# Edits to a minibinder against an HTH LysR-type domain

The target was an HTH LysR-type domain-containing protein from Burkholderiales.

Target sequence: MADTAKSKPAATKKSAQKSAKPRPEVRFRMRIRSADAVALGPGKVALLEAVREYGSISAAARSLDMSYRRAWLLIDELNRSLKSPATHSEQGGQSGGGCTLTPVGETIIRLYRDVEEEAQRSCAKQIAELTRLIRS

Starting minibinder sequence: EESEEEIAAFKAAFGNADYRDAIQRFQEVFAQTKDSKERRAAAKKLAASFSPSRRKLFLKLVDDYMELHQ

Here is the predicted structure of the unmutated complex.
Amino acid sequence: MADTAKSKPAATKKSAQKSAKPRPEVRFRMRIRSADAVALGPGKVALLEAVREYGSISAAARSLDMSYRRAWLLIDELNRSLKSPATHSEQGGQSGGGCTLTPVGETIIRLYRDVEEEAQRSCAKQIAELTRLIRS
Amino acid sequence: EESEEEIAAFKAAFGNADYRDAIQRFQEVFAQTKDSKERRAAAKKLAASFSPSRRKLFLKLVDDYMELHQ
């Protein structure tokens, strides 16, 4: 629920934030395209993570401040772009039976995040050089 | 935000195989042409056999799909 304890960390963070110079933020947004469509990208992977955590498309959508119909479309599109589906829906149809990840879905999340982590690690020097070129 | 009634209506629609098939066929049309007028015309044709309420939901879903892929 509402986290009122953040008032104290904000005071401490405010002091630390003032002493630290902001740096450009670096985010990897890898997209794997197939047939002129994005089969995998940061949005679909985040949605898979939310389905894994919350156990339904409705709850996953809510956690991401996303409409149910949009989340449904993204999952449906993702599954149809794969050789085997990333999610399995429980019996119960549209009434919102649970939704869990298949082994393919778990593999997608693991590999996608592994690539992000490796890129950050192995390209740290190049990333630092690029960020030094950005006006602060 | 989506109302609970609208969420329930979409859940009911997504459970229908003909409805899911129409969604898939629209996505195929979307990939084959970039003309928005042709895409919308195809959506209306695909939804023609649905009840008026289900057709309205389908066209709303198509609008969202097109926004996702602008």
């Amino acid at each position: 629920m509402a986290d009122t304890a953040k008032s104290k960390p904000a005071a401490t963070k405010k002091s630390a934030q003032k002493s630290a110079k902001p740096r450009p933020e670096v985010r990897f947004r890898m997209r794997i395209r197939s047939a002129d469509a994005v089969a995998l990208g940061p949005g679909k992977v985040a949605l898979l993570e939310a389905v894994r955590e919350y156990g339904s498309i409705s709850a996953a959508a809510r956690s991401l401040d996303m409409s149910y119909r949009r989340a449904w479309l993204l999952i449906d599109e993702l599954n149809r772009s794969l050789k085997s589906p990333a999610t399995h829906s429980e019996q119960g149809g549209q009434s919102g039976g649970g939704c869990t990840l298949t082994p393919v879905g778990e593999t997608i999340i693991r590999l996608y995040r592994d690539v992000e982590e490796e890129a950050q690690r192995s390209c740290a020097k190049q990333i630092a050089e690029l960020t030094r070129l950005i006006r602060s | 935000e989506e109302s609970e009634e609208e969420i329930a209506a979409f859940k009911a629609a997504f459970g229908n195989a003909d409805y899911r098939d129409a969604i898939q066929r629209f996505q195929e049309v979307f990939a084959q042409t970039k003309d928005s007028k042709e895409r919308r015309a195809a959506a209306k044709k695909l939804a023609a056999s649905f009840s008026p309420s289900r057709r309205k939901l389908f066209l709303k879903l198509v609008d969202d799909y097109m926004e996702l892929h602008q």

All structures and effects on binding described here were predicted by computation, and none was measured in an experiment.

1. The first candidate, E6P, underperformed the starting design in silico by a wide margin. Glu6, in the binder's first helix, had formed a salt bridge with the target's Arg69, whereas the edited binder could not be placed reliably on the target. Proline removes the charge and lacks the backbone NH that a helix uses for hydrogen bonding, so either the lost pairing or a distorted helix could have been responsible.

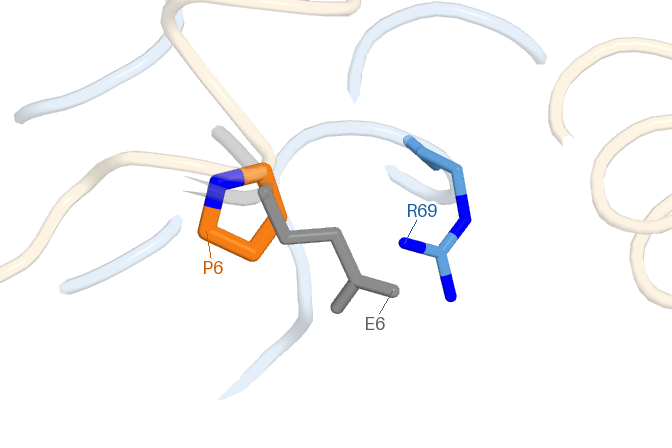
E6P beside the target's Arg69, with the old side chain in gray, the new one in orange and the target in blue. Dashes in these pictures mark polar contacts in a single prediction; the discussion ignores those that don't recur across predictions.

2. With E2L, the binder fell far short of the starting design in silico. Glu2, in its N-terminal loop, had rested against the target's Ser67 and Tyr68, hydrogen-bonded to the backbone of Tyr68 and Arg69, and paired with the charge of Arg69. No dependable binding mode emerged for the candidate. A leucine side chain can make none of those polar interactions, which suggested that they helped anchor this end of the binder.

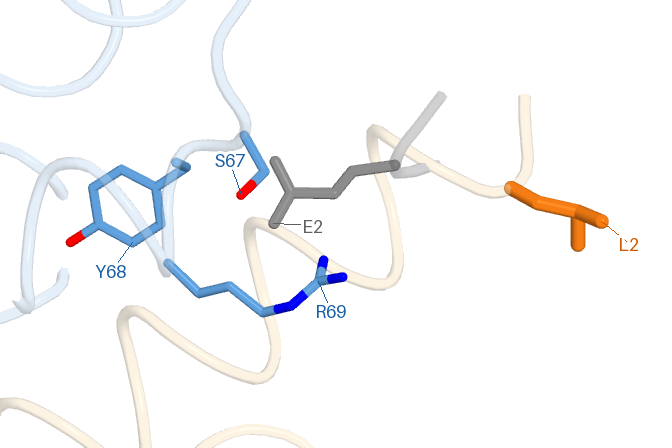
E2L laid onto the earlier design's pose, with the target's Ser67, Tyr68 and Arg69.

3. Combining E6N and I7F gave a candidate that underperformed heavily in silico. In the binder's first helix, Glu6 had paired with the target's Arg69 and Ile7 had lain against its Tyr68, but the candidate's position on the target was uncertain. Asparagine is shorter than glutamate and uncharged, while phenylalanine needs more room than isoleucine. The two effects could not be separated.

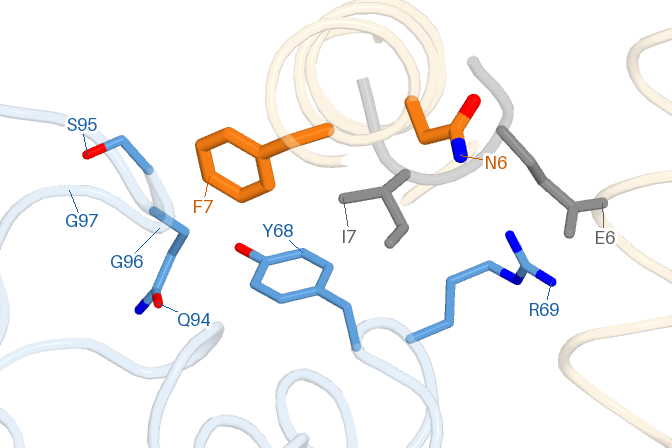
E6N and I7F near the target's Tyr68, Arg69 and Gln94 to Gly97.

4. The pair E2Y and L61Q also greatly underperformed in silico. Tyrosine removed the charge with which the binder's Glu2 had engaged the target's Arg69. Glutamine put a polar amide in the fourth helix, where Leu61 had given a nonpolar surface to the target's Arg69 and Leu73. Without a trustworthy model of the complex, neither edit could be singled out.

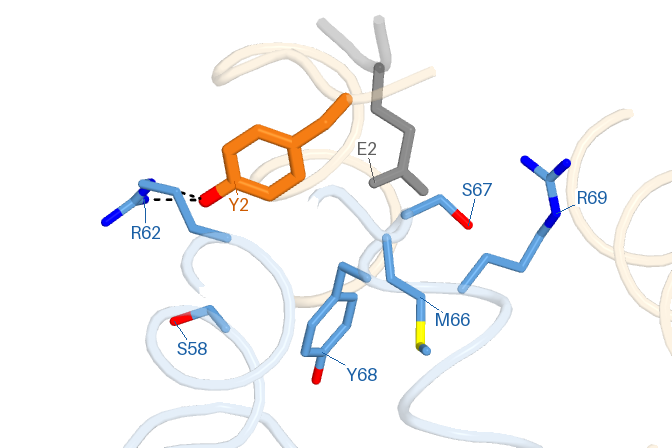
E2Y with the target's Ser58, Arg62 and Met66 to Arg69.

5. G15Q performed about as well in silico as the starting design and was not kept. Gly15, in the binder's first helix, had made no consistent contact, and the glutamine only grazed the target's Gln91, Gly92, Ser95 and Gly97. There appeared to be room for a larger side chain here, but little for this one to hold.

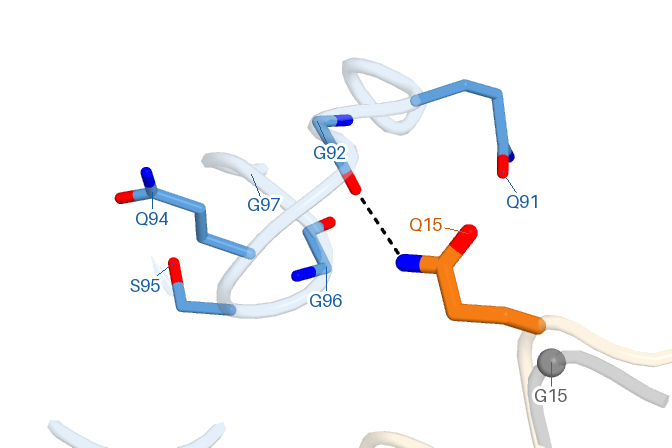
G15Q beside the target's Gln91, Gly92 and Gln94 to Gly97.

6. The candidate carrying L61F underperformed by a large margin in silico. Leu61, in the binder's fourth helix, had touched the target's Arg69 and Leu73. Phenylalanine kept Leu73 but exchanged Arg69 for Trp72, while the binder's Lys11 picked up the target's Ser95. Since both side chains are hydrophobic, the likely difficulty was shape, with the rigid ring fitting less well beside Arg69.

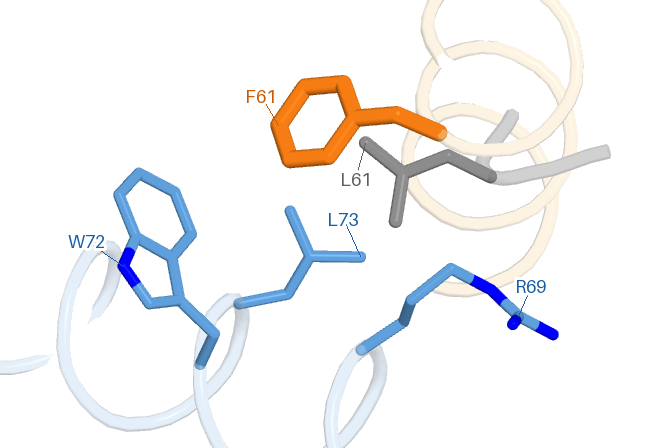
L61F among the target's Arg69, Trp72 and Leu73.

7. In silico, F14D underperformed the starting design. Phe14, in the binder's first helix, had contacted the rings of the target's Tyr68 and Trp72. Aspartate stayed against Trp72 and formed hydrogen bonds with it, with Ser95 and with the backbone of Gln94 and Ser95. It lost Tyr68, however, and the salt bridge from the binder's Glu6 to the target's Arg69 disappeared. The new polar contacts apparently did not make up for a nonpolar ring spanning both aromatic residues.

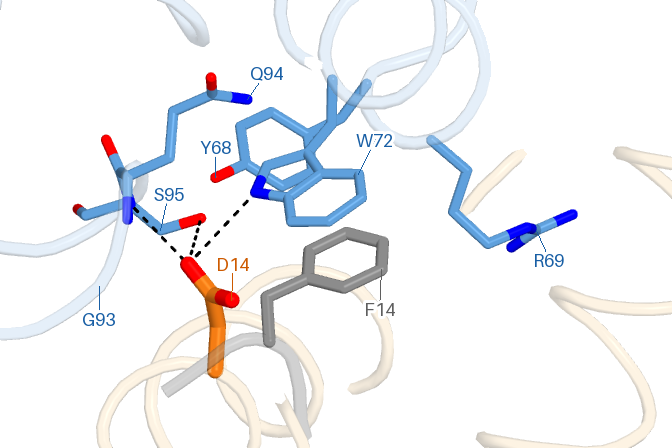
F14D with the target's Tyr68, Arg69, Trp72 and Gly93 to Ser95.

8. Made together, E6L and F10L underperformed severely in silico. The first edit took away the binder's Glu6 and its pairing with the target's Arg69. The second shrank Phe10, a helical turn further on, which had covered the target's Tyr68 and Arg69. The complex could not be modelled with any assurance, so the loss might have come from the missing charge, the missing ring or both.

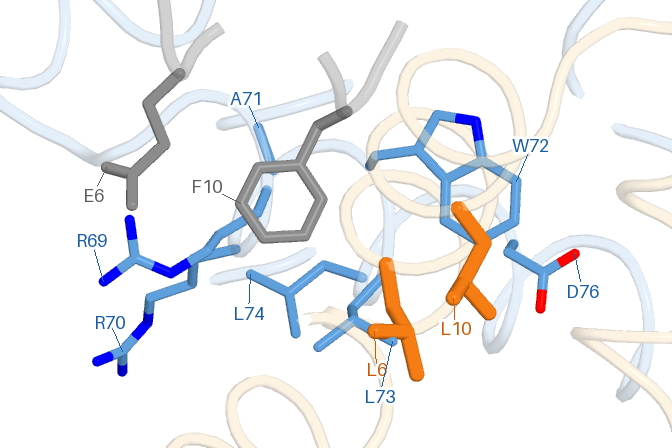
E6L and F10L laid onto the earlier design's pose, with the target's Arg69 to Leu74 and Asp76.

9. K11L with G15N, both in the binder's first helix, left the candidate far behind the starting design in silico. Lys11 had hydrogen-bonded to the target's Ser58 and lain against Tyr68 and Gly96, while Gly15 had no regular partner. The candidate found no well-defined position on the target. Leucine may have been ill suited to this partly polar spot, or asparagine to the helix, but neither was tested alone.

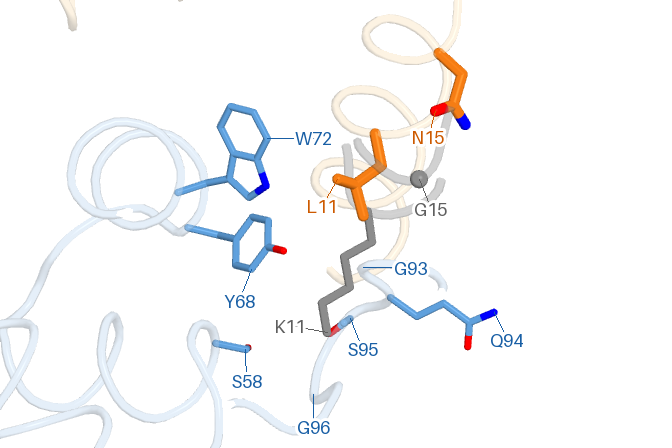
K11L and G15N near the target's Ser58, Tyr68, Trp72 and Gly93 to Gly96.

10. A12I made no appreciable difference in silico, and the starting design remained the best design so far. Neither alanine nor isoleucine at this position of the binder's first helix touched the target consistently. The added hydrophobic bulk presumably had no surface to bury against.

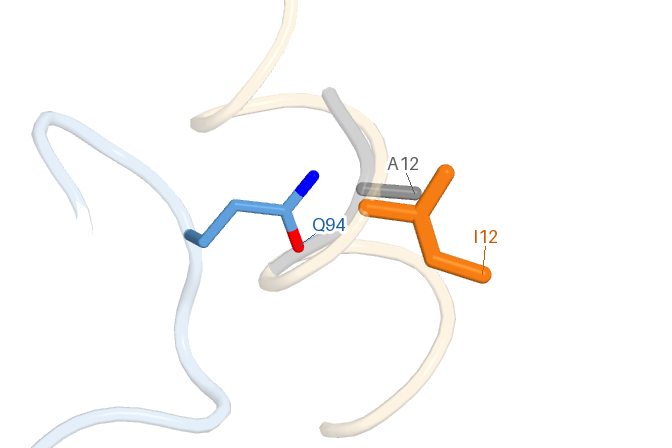
A12I with the target's Gln94.

11. The edit F14Y underperformed in silico. Tyrosine at the binder's position 14 retained the target's Trp72 but lost Tyr68. Elsewhere, the binder's Phe10 gained contact with Trp72, while its Glu6 lost the salt bridge to the target's Arg69 and its Asp64 no longer lay against that residue. A single added hydroxyl thus seemed enough to shift the fit. Both replacements for Phe14 had given up Tyr68, which pointed to a preference for the unsubstituted ring.

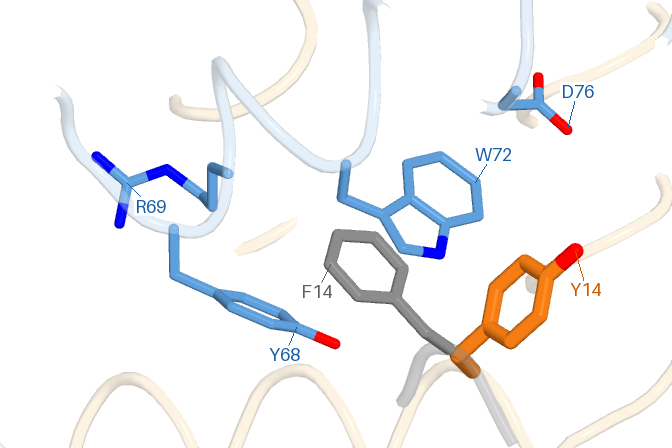
F14Y with the target's Tyr68, Arg69, Trp72 and Asp76.

12. L68M outperformed the starting design in silico and became the best design so far. Leu68, near the end of the binder's fourth helix, had touched the target's Arg70 and Leu74. Methionine kept both and also reached Leu73. Its longer, unbranched side chain probably followed the nonpolar face of this target helix more closely than leucine could.

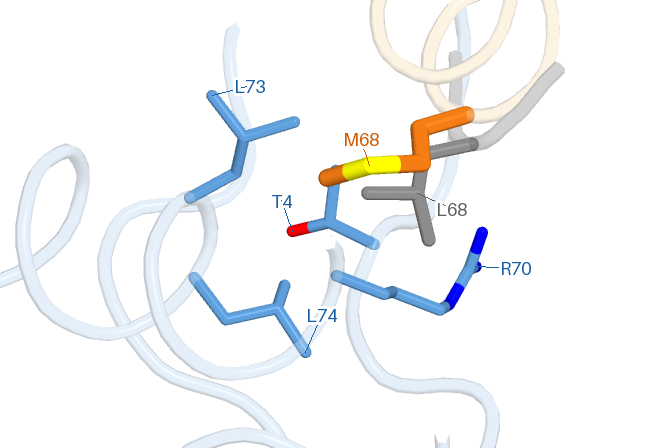
L68M with the target's Thr4, Arg70, Leu73 and Leu74.

13. Repeated on the binder that now carried Met68, E2L greatly underperformed the best design so far in silico. Leucine merely leaned on the target's Arg69, without the salt bridge, the backbone hydrogen bonds or the contacts with Ser67 and Tyr68 that Glu2 had made. The binder's Arg20 also left the target's Trp72. Its Gln27 gained a hydrogen bond to the target's Asp76, and its Lys60 moved away from the like-charged Arg69, but these changes evidently did not compensate. The result strengthened the case for glutamate at position 2.

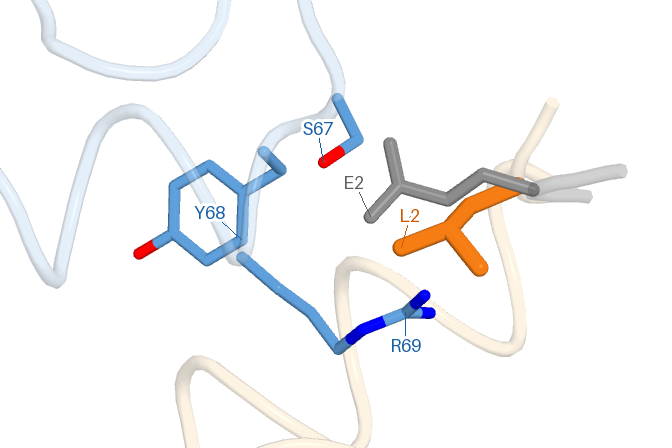
E2L beside the target's Ser67, Tyr68 and Arg69.

14. A candidate with K11E and D64T outperformed the best design so far in silico, and both edits were carried forward with L68M. In the binder's fourth helix, Asp64 had touched the target's Arg69 and formed a salt bridge with it. Threonine gave up the charge pairing but lay against Arg69, Arg70 and Leu73. In the first helix, Glu11 lost the hydrogen bond that lysine had made to the target's Ser58 and only brushed Tyr68, Gly96 and Gly97. The binder's Glu2 settled against the target's Arg69 and its Ile7 against Ser58, while its Arg20 lost Trp72. Broader packing by threonine may have helped, as may the removal of a positive charge facing an arginine-rich site, but neither edit was isolated.

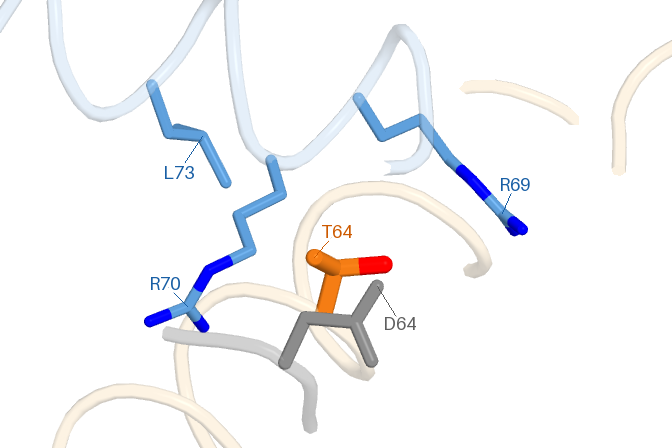
D64T with the target's Arg69, Arg70 and Leu73.

15. I7N underperformed the best design so far in silico. Ile7, in the binder's first helix, had contacted the target's Ser58 and Tyr68, and asparagine kept only Tyr68. The binder's Glu2 also lost its close contact with Tyr68 and Arg69 and its hydrogen bond to the Arg69 backbone. The candidate fell short even though the binder's Glu6, Glu11 and Arg20 engaged the target's Arg69, Tyr68 and Trp72, respectively. The branched, nonpolar isoleucine may have helped seat the neighbouring N-terminal loop.

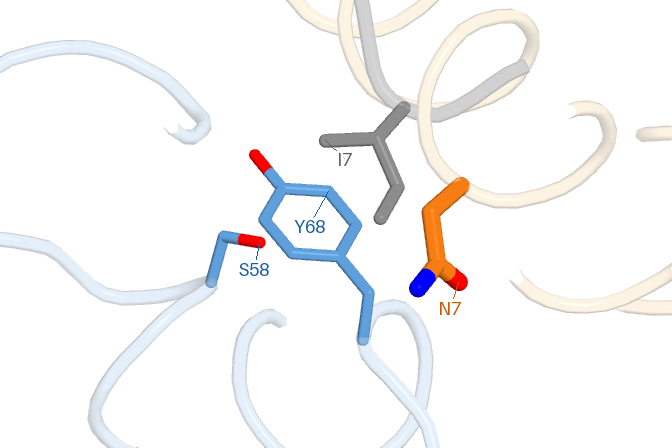
I7N with the target's Ser58 and Tyr68.

16. Together, E1V and F10I underperformed in silico. The binder's Glu1 had no lasting contact, and valine made only a glancing one with the target's Asp65. Isoleucine at position 10 touched the target's Tyr68 and Arg69, as phenylalanine had. Around it, however, the binder's Ile7 lost the target's Ser58, Phe14 lost Tyr68 and Ile23 lost Trp72, although Glu11 drew closer to Tyr68. The smaller side chain may have loosened this cluster, but an effect of the valine could not be excluded.

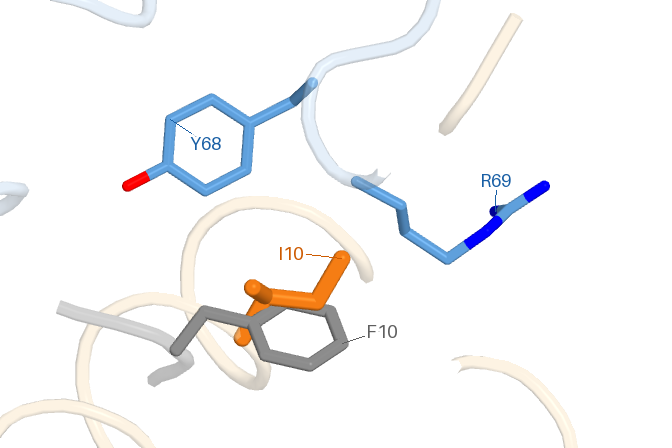
F10I against the target's Tyr68 and Arg69.

17. The edits E1H and K45E left performance in silico essentially unchanged and were not kept. Unlike glutamate, histidine at the binder's N-terminus hydrogen-bonded to the side chain and backbone of the target's Asp65 and lay along Asp65, Met66 and Ser67. Position 45, in the binder's third helix, stayed clear of the target with either charge. The hydrogen bond from the binder's Gln24 to the target's Arg80 was lost. That loss may have offset the gains, or contacts made by a mobile chain end may simply have been worth little.

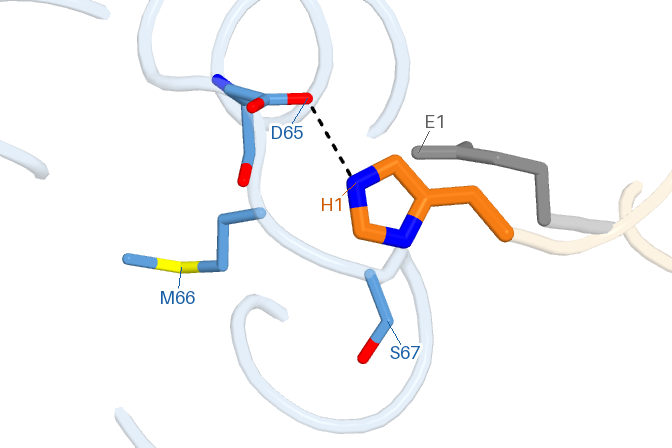
E1H with the target's Asp65, Met66 and Ser67.

18. G15Q combined with I23V roughly matched the best design so far in silico and did not replace it. The binder's Gln15 again only skimmed the target, at Gln91 and Gly92. In the binder's second helix, valine preserved the contact that Ile23 had made with the target's Trp72, suggesting that a slightly smaller branched side chain could serve here.

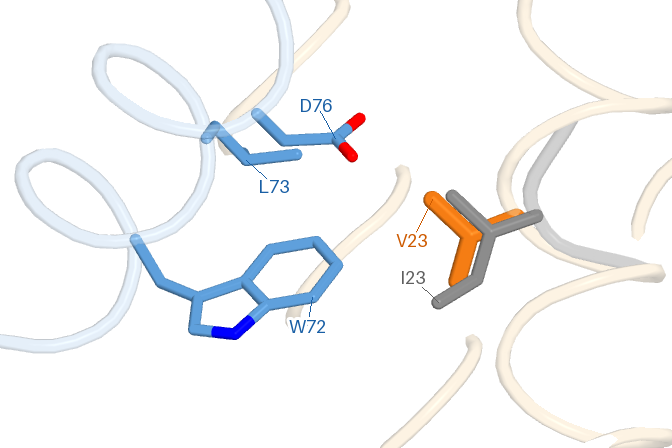
I23V with the target's Trp72, Leu73 and Asp76.

The best design overall was candidate 14, which carried K11E, D64T and L68M. It far outperformed the starting design in silico, and its interface was predicted with confidence.

Final minibinder sequence: EESEEEIAAFEAAFGNADYRDAIQRFQEVFAQTKDSKERRAAAKKLAASFSPSRRKLFLKLVDTYMEMHQ

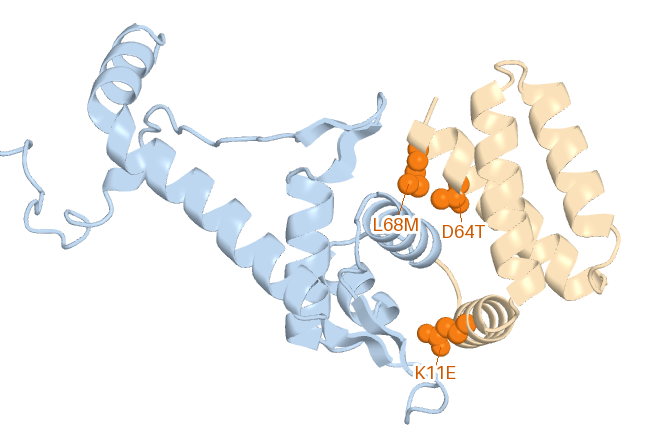
The final complex, with the target in pale blue, the binder in pale orange and the side chains that differ from the start as orange spheres.

The predictions favored a binder that covered the target helix running from Tyr68 to Arg80, with a polar anchor at its start. That anchor was the binder's Glu2, which paired with the target's Arg69 and hydrogen-bonded to the backbone of Tyr68 and Arg69. Beside it, nonpolar side chains were favored against the target's Tyr68 and Trp72: isoleucine at binder position 7, phenylalanine at 14, probably phenylalanine at 10, and isoleucine or valine at 23.

From the binder's fourth helix, the predictions favored a close fit over the target's Arg69, Arg70, Leu73 and Leu74, with leucine at position 61 and flexible methionine at 68. Threonine at 64 and glutamate at 11 were supported only as a pair. The binder's Glu4, Gln24, Tyr65 and His69 met the target's Arg62, Arg80, Leu73 and Glu77, respectively, but were never edited, so their preferences remained unknown.

The predictions disfavored leucine at binder position 2, polar replacements at 7 and 14, and an aromatic ring at 61. Every candidate that replaced Glu6 also fared badly, although its salt bridge was absent from the final model. Candidates with added contacts at positions 1 and 15, or extra bulk at 12, brought no predicted gain, so the central fit appeared to matter more than reach at the edges.